Client: The target is a bacterial GIY-YIG domain-containing protein.

Target sequence: MSQDDRPEASRDGSAAAAEQPWFVYIIECSDGSFYTGITNDLERRQQQHNDGTGSRYTRSRRPVILRYHETCQSRSEALIRECSLRLLTRKQKEELVNRGKLNGDAA

Starting minibinder: SEVDEMTDMLIAFFKKRPGGTKEQWEKAFKKLLEEFAEDDEDKERTEIFEKILQSDRFKEFLAKLQ

Here is the predicted structure of the unmutated complex.
């Protein structure tokens, strides 16, 4: 069912671009709280949160600042990683955020 | 299935960490579901994780924890 209308990707460039990585990320909200999510476009997602179209949680806690992200190979992997990050204590999340500059953007 | 694949990934992730008790893992998953229910952007995420937690694979994993 989930793959029944897969179009034929006979274009040589589009198949390679369609495998864009997924990211799991942590943003810091204006009240100092952290919000964890996933996306395939970090820049657009951060802008959505700051525009008030990201989520209910962050809409009332703007502005938000991207503090951490990781690259994942698929949406399913990103969902599982999001789960693991949400289970971290606040101090553990702060440790990731403090090291986030060392991890940097995935190239 | 996608639910089965995600269940296997979740189990593999938790096996890599120092083992918690069954009670600790159950409490952690209850917290996760509560957080997903508060986030209206991805109700599909809540449904997938509920299916994972109800799956026989996941229940058997939890039953083997101390």
């Amino acid at each position: 069912m989930s793959q029944d209308d897969r179009p034929e990707a006979s274009r040589d460039g589009s198949a390679a671009a369609a495998e864009q990585p997924w990211f799991v990320y942590i943003i810091e909200c204006s009240d100092g709280s952290f919000y964890t999510g996933i996306t395939n476009d970090l820049e657009r997602r951060q802008q959505q949160h700051n525009d008030g179209t990201g989520s209910r949680y962050t809409r009332s806690r703007r502005p938000v600042i991207l503090r951490y992200h990781e690259t994942c190979q698929s949406r399913s992997e990103a969902l599982i990683r999001e789960c693991s990050l949400r289970l971290l204590t606040r101090k553990q999340k702060e440790e990731l955020v403090n090291r986030g500059k060392l991890n940097g953007d995935a190239a | 299935s996608e639910v089965d694949e995600m269940t296997d990934m979740l189990i593999a992730f938790f096996k890599k960490r120092p083992g918690g008790t069954k009670e600790q893992w159950e409490k952690a998953f209850k917290k996760l579901l509560e957080e997903f229910a508060e986030d209206d952007e991805d109700k599909e995420r809540t449904e997938i994780f509920e299916k994972i937690l109800q799956s026989d694979r996941f229940k058997e994993f939890l039953a083997k924890l101390q």

Consultant: All structures and binding effects here come from computation rather than measurement.

Client: What happens with the binder swaps Glu35 to Lys and Phe36 to Tyr? Glu35 forms a salt bridge with target Arg86, and Phe36 rests against that arginine.

Consultant: Computed binding is about level, so the starting design stays. The binder repositions, and Lys35 pairs with target Glu82 and reaches Tyr35 and the Thr36 backbone, but sits near positive Arg86. Binder Tyr36 hydrogen-bonds to Glu82, while Asp39 loses target Tyr35. Gains and losses may cancel.

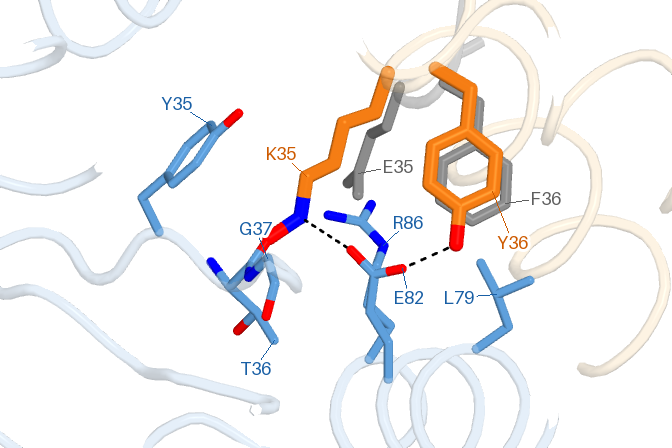
Glu35 to Lys and Phe36 to Tyr near target Tyr35, Glu82 and Arg86, with the old binder overlaid on the new pose, old side chains gray, new ones orange and target residues blue. Each close-up shows one of several predicted models, with close polar atoms joined by dashes; the text counts only contacts that most of the models share.

Client: And Asp39 to Ser with Arg45 to Asp? Asp39 hydrogen-bonds to target Tyr35 and pairs with Arg86; Arg45 lies against target Leu79 and pairs with Glu82.

Consultant: Computed binding goes down, and the binder has no reliable placement. Neither salt bridge can survive these swaps, and Asp45 could repel Glu82.

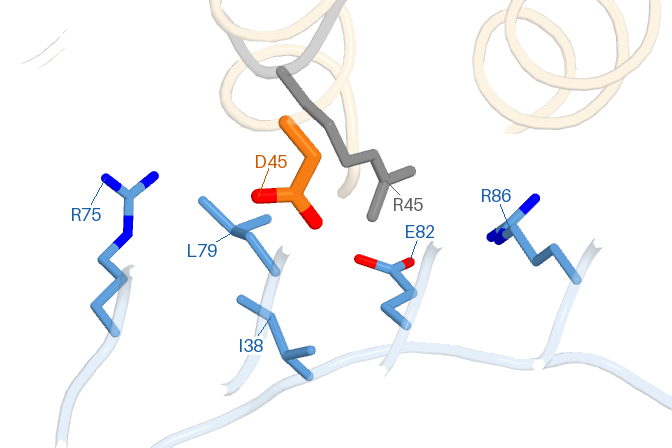
Arg45 to Asp, with target Leu79, Glu82 and Arg86.

Client: How about Asp42 to Tyr with Arg45 to His? The old residues pair with target Arg75 and Glu82, respectively.

Consultant: Computed binding drops, with no trustworthy pose. Tyrosine is neutral and histidine mostly so, which suggests lost charge pairing.

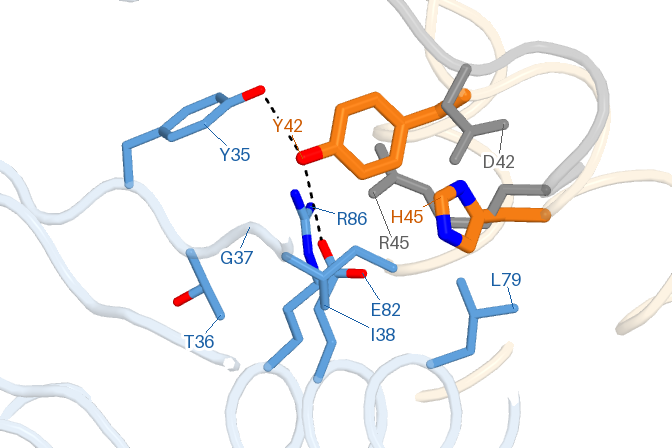
Arg45 to His and Asp42 to Tyr, with target Tyr35, Leu79 and Glu82.

Client: What about Glu35 to Trp with Phe36 to Tyr, where both old residues meet target Arg86?

Consultant: Computed binding is essentially unchanged, and neither swap is kept. Trp35 lies against Arg86, while Tyr36 only grazes the target. Packing against the arginine may compensate for the missing salt bridge.

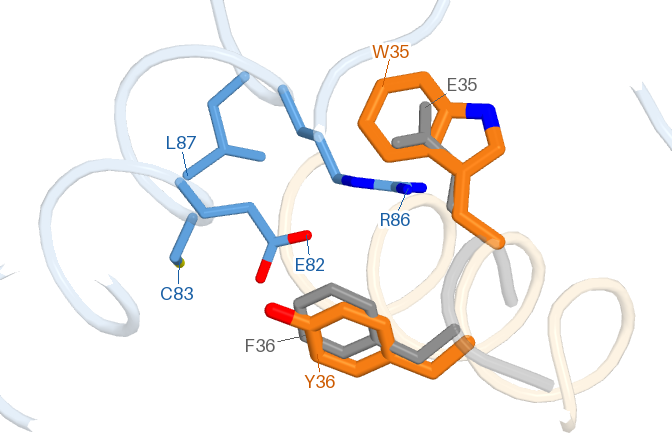
Phe36 to Tyr and Glu35 to Trp, with target Glu82, Cys83 and Arg86.

Client: Take Leu32 to Gln with Glu41 to Gln. Leu32 sits against target Cys83 and Arg86; Glu41, in a loop, skims target Arg45, Gly54 and Ser55.

Consultant: This mutant's computed binding goes down, and its placement is uncertain. A polar amide may suit leucine's packing site poorly, though the swaps aren't separated.

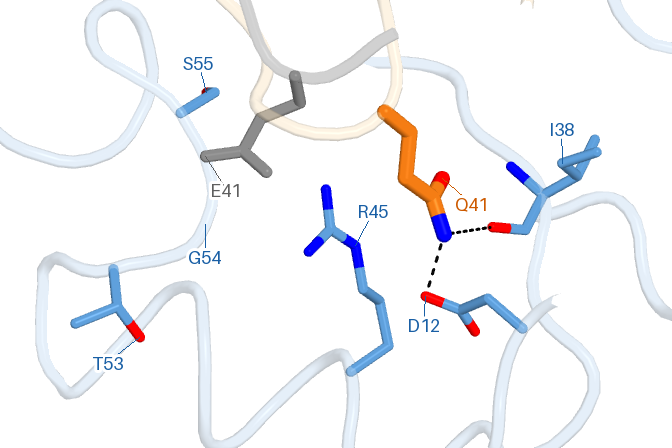
Glu41 to Gln, with target Arg45, Gly54 and Ser55.

Client: And Asp39 to Glu with Glu60 to Ala? Asp39 engages target Tyr35 and Arg86, while Glu60, in the fourth helix, has no lasting target contact.

Consultant: Computed binding goes up, making this the best design so far. Glu39 keeps the Arg86 salt bridge and Tyr35 packing but loses the hydrogen bond. Binder Met9 gains target Glu77, and binder Asp42 lets go of Arg75. The longer acid may reach Arg86 more comfortably, but Ala60 could also contribute.

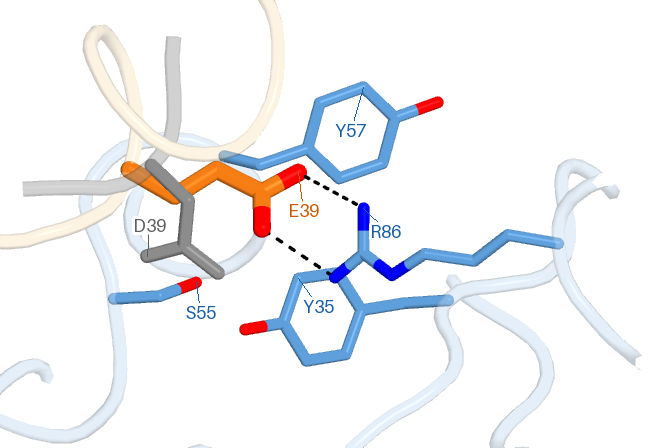
Asp39 to Glu, with target Tyr35 and Arg86.

Client: On that background, what about Glu34 to Ala, Phe36 to Tyr and Gln54 to Asn? Only Phe36 consistently touches the target, at Arg86.

Consultant: Computed binding rises, and all three swaps carry forward. Tyr36 still rests on Arg86, and binder Trp25 now meets target Leu87. That extra nonpolar contact may help. Tyr36 can't take the credit, having also appeared in both mutants that made no difference.

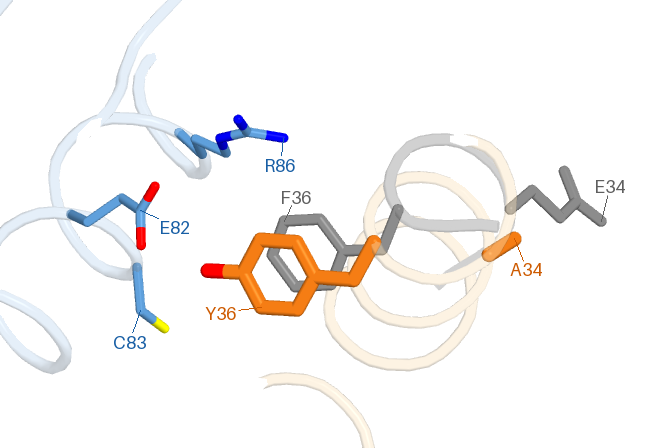
Phe36 to Tyr and Glu34 to Ala, with target Glu82, Cys83 and Arg86.

Client: What comes of Leu32 to Gln, Glu39 to Gln and Asp40 to Glu? Leu32 now touches target Cys83, Arg86 and Leu87, Glu39 pairs with Arg86, and Asp40 has no regular target partner.

Consultant: Computed binding falls. Gln32 retains only Arg86, and neither Gln39 nor Glu40 holds onto the target. Losing nonpolar packing along with a salt bridge is the likely cost.

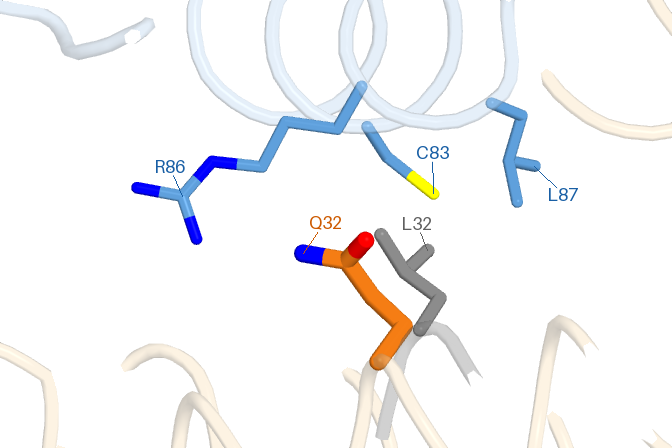
Leu32 to Gln, with target Cys83, Arg86 and Leu87.

Client: And Asp42 to Gly with Arg45 to Ala? Asp42 no longer holds the target, while Arg45 still meets target Leu79 and Glu82.

Consultant: That takes computed binding down. Neither new residue makes a persistent contact, and the binder moves, with Tyr36 hydrogen-bonding to Glu82. This apparently can't replace arginine's charge and reach, and glycine may also loosen the loop.

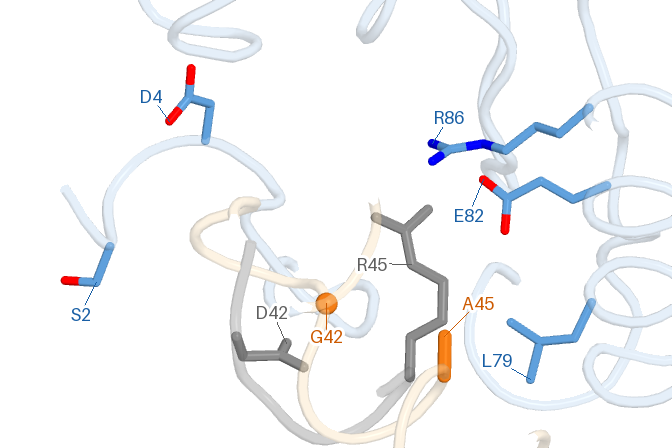
Arg45 to Ala and Asp42 to Gly, with target Leu79, Glu82 and Arg86.

Client: How about Met6 to Trp with Ala28 to Tyr? Met6, in the first helix, nestles against target Ser76, Leu79 and Ile80; Ala28 brushes target Leu87.

Consultant: Computed binding goes down sharply. In an altered pose, Trp6 keeps only Ser76, Tyr28 hardly reaches Leu87, and binder Phe49 loses Leu79. A rigid ring may not fit where flexible methionine does, though Tyr28 could share the blame.

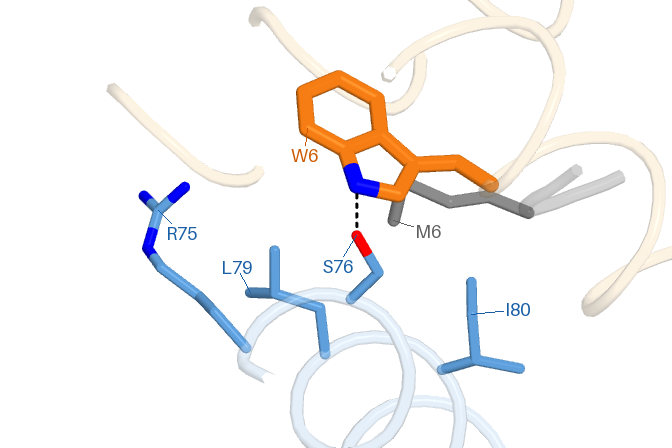
Met6 to Trp, with target Ser76, Leu79 and Ile80.

Client: Then Met6 to Phe, at that same patch, with Arg17 to Leu? Arg17 is a loop residue touching target Leu88, near the like-charged Arg81.

Consultant: There is a large drop in computed binding, with no dependable pose to explain it. An aromatic at position 6 is again a suspect, but Leu17 can't be cleared.

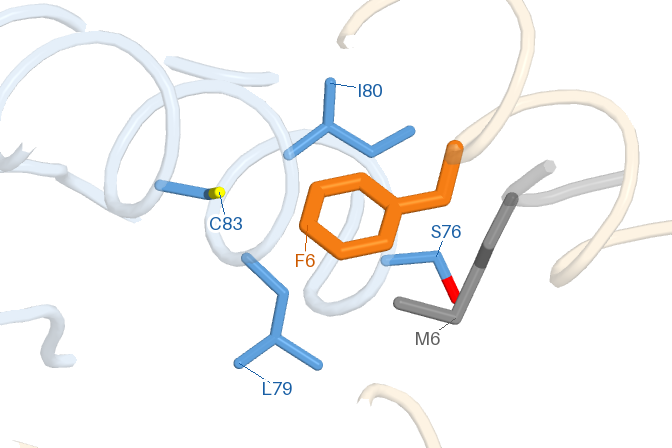
Met6 to Phe, with target Ser76, Leu79, Ile80 and Cys83.

Client: What about Phe29 to Leu with Lys64 to Thr? Phe29 leans on target Leu87, and Lys64 makes no sustained target contact.

Consultant: Computed binding goes up, and both swaps join the best design so far. Leu29 only grazes Leu87, while binder Arg17 gains a hydrogen bond to that residue's backbone and Met9 loses target Ser76. The smaller side chain may let the helices settle differently, but the contacts give no clear explanation.

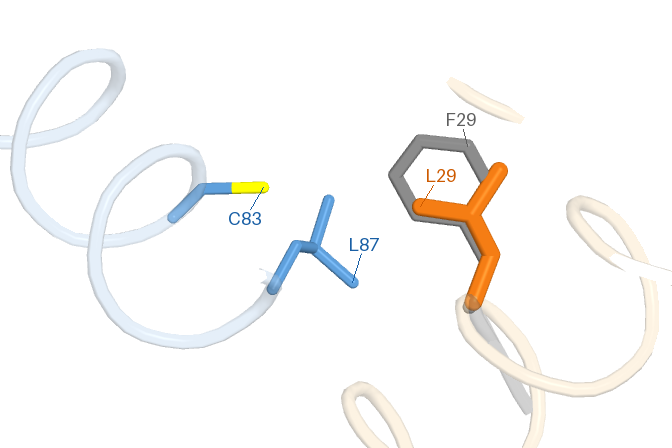
Phe29 to Leu, with target Cys83 and Leu87.

Client: Consider Met9 to Leu, Leu32 to Tyr and Arg45 to Gln. Met9 touches target Glu77 and Ile80; Leu32, target Cys83, Arg86 and Leu87; and Arg45, target Leu79 and Glu82.

Consultant: Computed binding falls steeply, and the binder can't be placed reliably. Glutamine can't form the Glu82 salt bridge and tyrosine may crowd its site, but any of the three could be responsible.

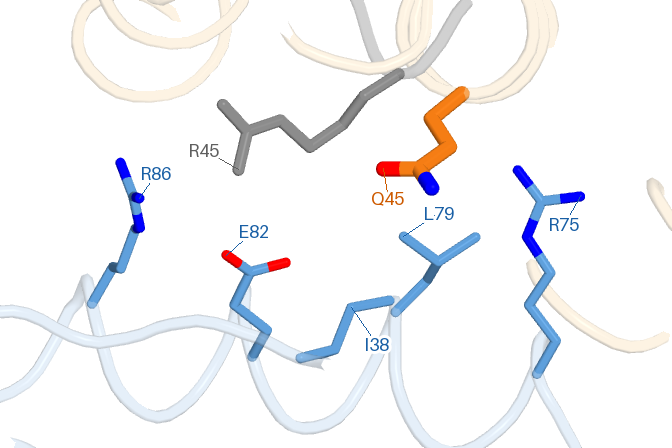
Arg45 to Gln, with target Leu79, Glu82 and Arg86.

Client: And Arg17 to Gln with Lys43 to Leu? Arg17 touches target Leu88 and hydrogen-bonds to Gln92 and the Leu87 backbone. Lys43, in another loop, has no stable target partner.

Consultant: Computed binding climbs, so both are kept. Gln17 merely brushes Leu88 and Gln92, and Leu43 has no lasting contact, so the contacts don't explain the gain. Shedding positive charge might help against this arginine-rich surface.

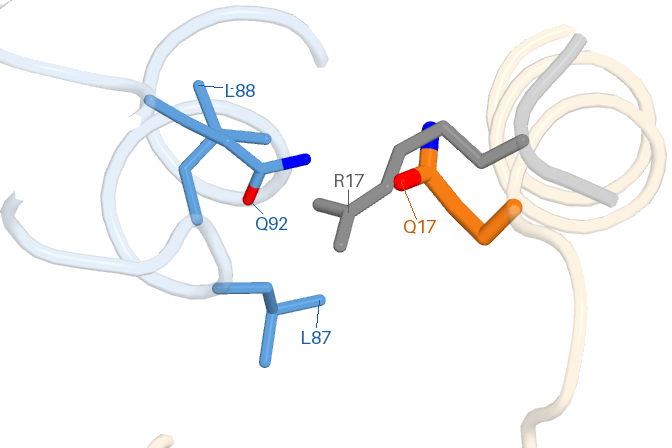
Arg17 to Gln, with target Leu87, Leu88 and Gln92.

Client: What happens with Met9 to Asn and Phe13 to His? Met9 covers target Glu77 and Ile80, and Phe13 spans target Ser84, Leu87 and Leu88.

Consultant: Computed binding goes far down. Asn9 keeps only Ile80. His13 touches Ile80 and hydrogen-bonds to Ser84 but leaves both leucines. The new polar bond probably can't repay the lost hydrophobic cover.

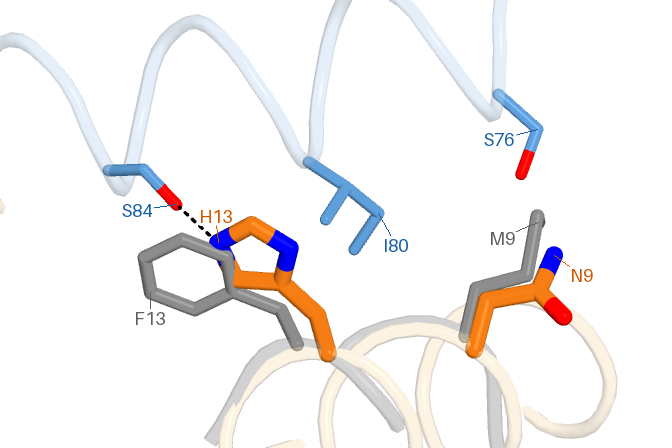
Phe13 to His and Met9 to Asn near target Ser76, Ile80 and Ser84, with the old binder overlaid on the new pose.

Client: How about Glu38 to Tyr with Arg45 to Trp? Glu38 just reaches target Arg56, and Arg45 touches target Leu79 and pairs with Glu82.

Consultant: The mutant's computed binding drops a long way. Tyr38 gains packing and a backbone hydrogen bond with Arg56. Trp45 keeps Leu79 without the salt bridge, and binder Phe49 loses target Leu79 and Ile80. Those losses probably outweigh the gain at the edge.

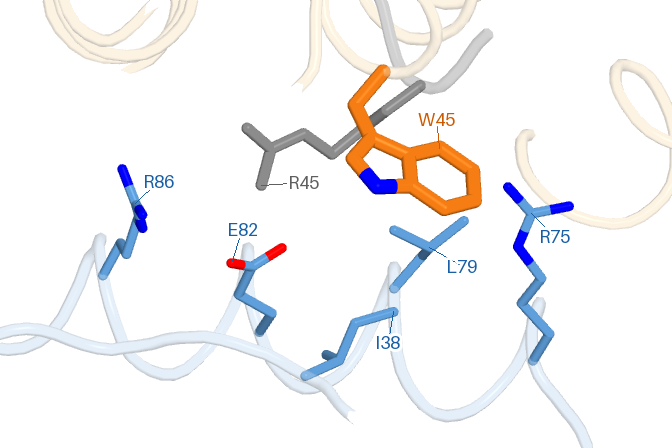
Arg45 to Trp, with target Arg75, Leu79 and Glu82.

Client: And Glu2 to Thr with Ala28 to Tyr? Glu2 hydrogen-bonds to target Ser76, and Ala28 lightly touches target Leu87.

Consultant: Computed binding plunges. Thr2 scarcely reaches Ser76. Tyr28 lies against target Cys83 and Leu87 and hydrogen-bonds to the Cys83 backbone, but binder Phe14 and Leu32 lose Leu87, and Phe13 loses target Leu88. The ring may displace its neighbors, and the lost Ser76 bond may add to the cost.

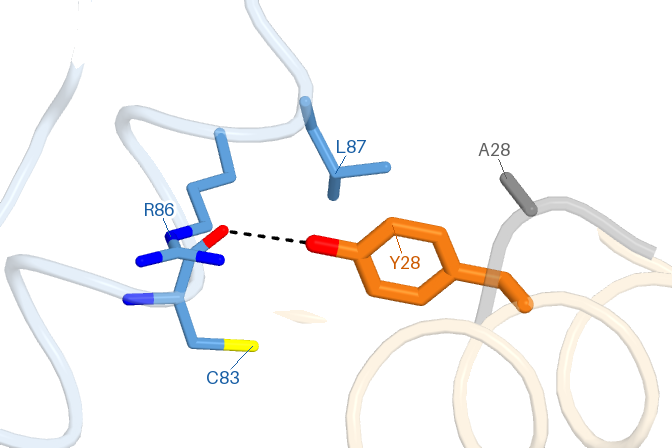
Ala28 to Tyr, with target Cys83, Arg86 and Leu87.

Client: What about Met6 to Phe with Met9 to Asp? Together the methionines cover target Ser76, Glu77, Leu79 and Ile80.

Consultant: Computed binding goes down by a wide margin. The binder settles differently, with Phe6 on target Ile80 and Cys83 and Asp9 on Ile80, while its Phe49 loses Leu79 and Ile80. The ring may disturb the fit, and an acid is likely ill suited beside Ile80 and negative Glu77.

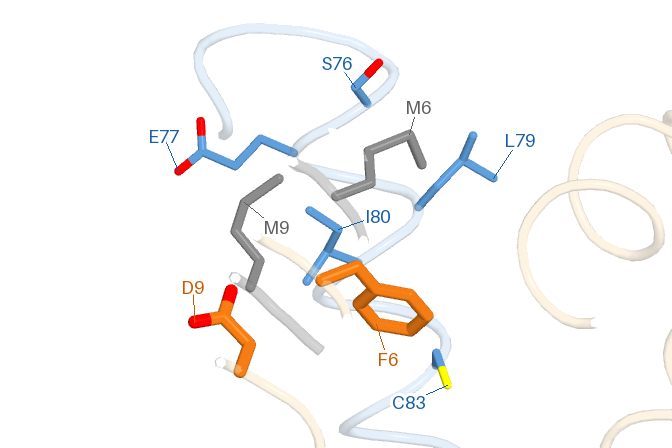
Met6 to Phe and Met9 to Asp, with target Glu77, Leu79, Ile80 and Cys83.

Client: Which design comes out best overall?

Consultant: The one combining Arg17 to Gln, Phe29 to Leu, Glu34 to Ala, Phe36 to Tyr, Asp39 to Glu, Lys43 to Leu, Gln54 to Asn, Glu60 to Ala and Lys64 to Thr. Its computed binding is far above the start's, and its interface is confidently predicted.

Final sequence: SEVDEMTDMLIAFFKKQPGGTKEQWEKALKKLLAEYAEEDEDLERTEIFEKILNSDRFKAFLATLQ

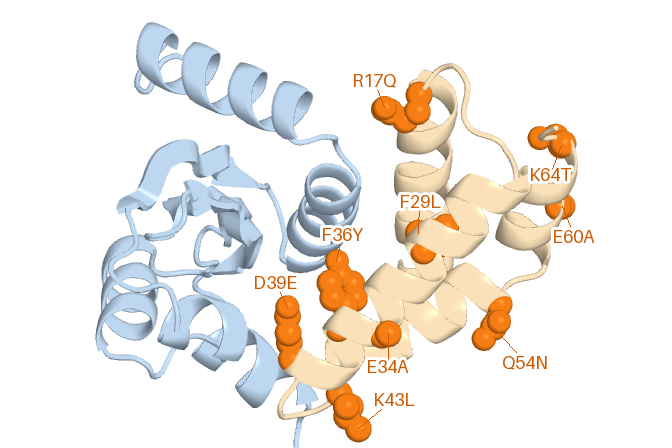
The whole final complex, with the target pale blue, the binder pale orange and side chains that differ from the start as orange spheres.

Client: So what does this target want from a binder?

Consultant: The predictions favor hydrophobic cover along target Leu79, Ile80, Cys83, Leu87 and Leu88. The binder supplies it through flexible Met6 and Met9, aliphatic Leu10 and Leu32, and aromatic Phe13, Phe14 and Phe49.

Around that strip, they favor complementary charges: binder Arg45 facing target Glu82, Glu44 facing target Arg75, and Glu35 and Glu39 facing target Arg86, with an aromatic at position 36 resting on that arginine. Position 35 appears tolerant, and binder Glu2 adds a hydrogen bond to target Ser76.

Predicted binding falls in mutants with bulky rings at binder position 6 or 28, polar residues at 9, 13 or 32, or any tested replacement of Arg45, although every swap comes with others. The predictions favor preserving that core and making conservative or peripheral changes around it.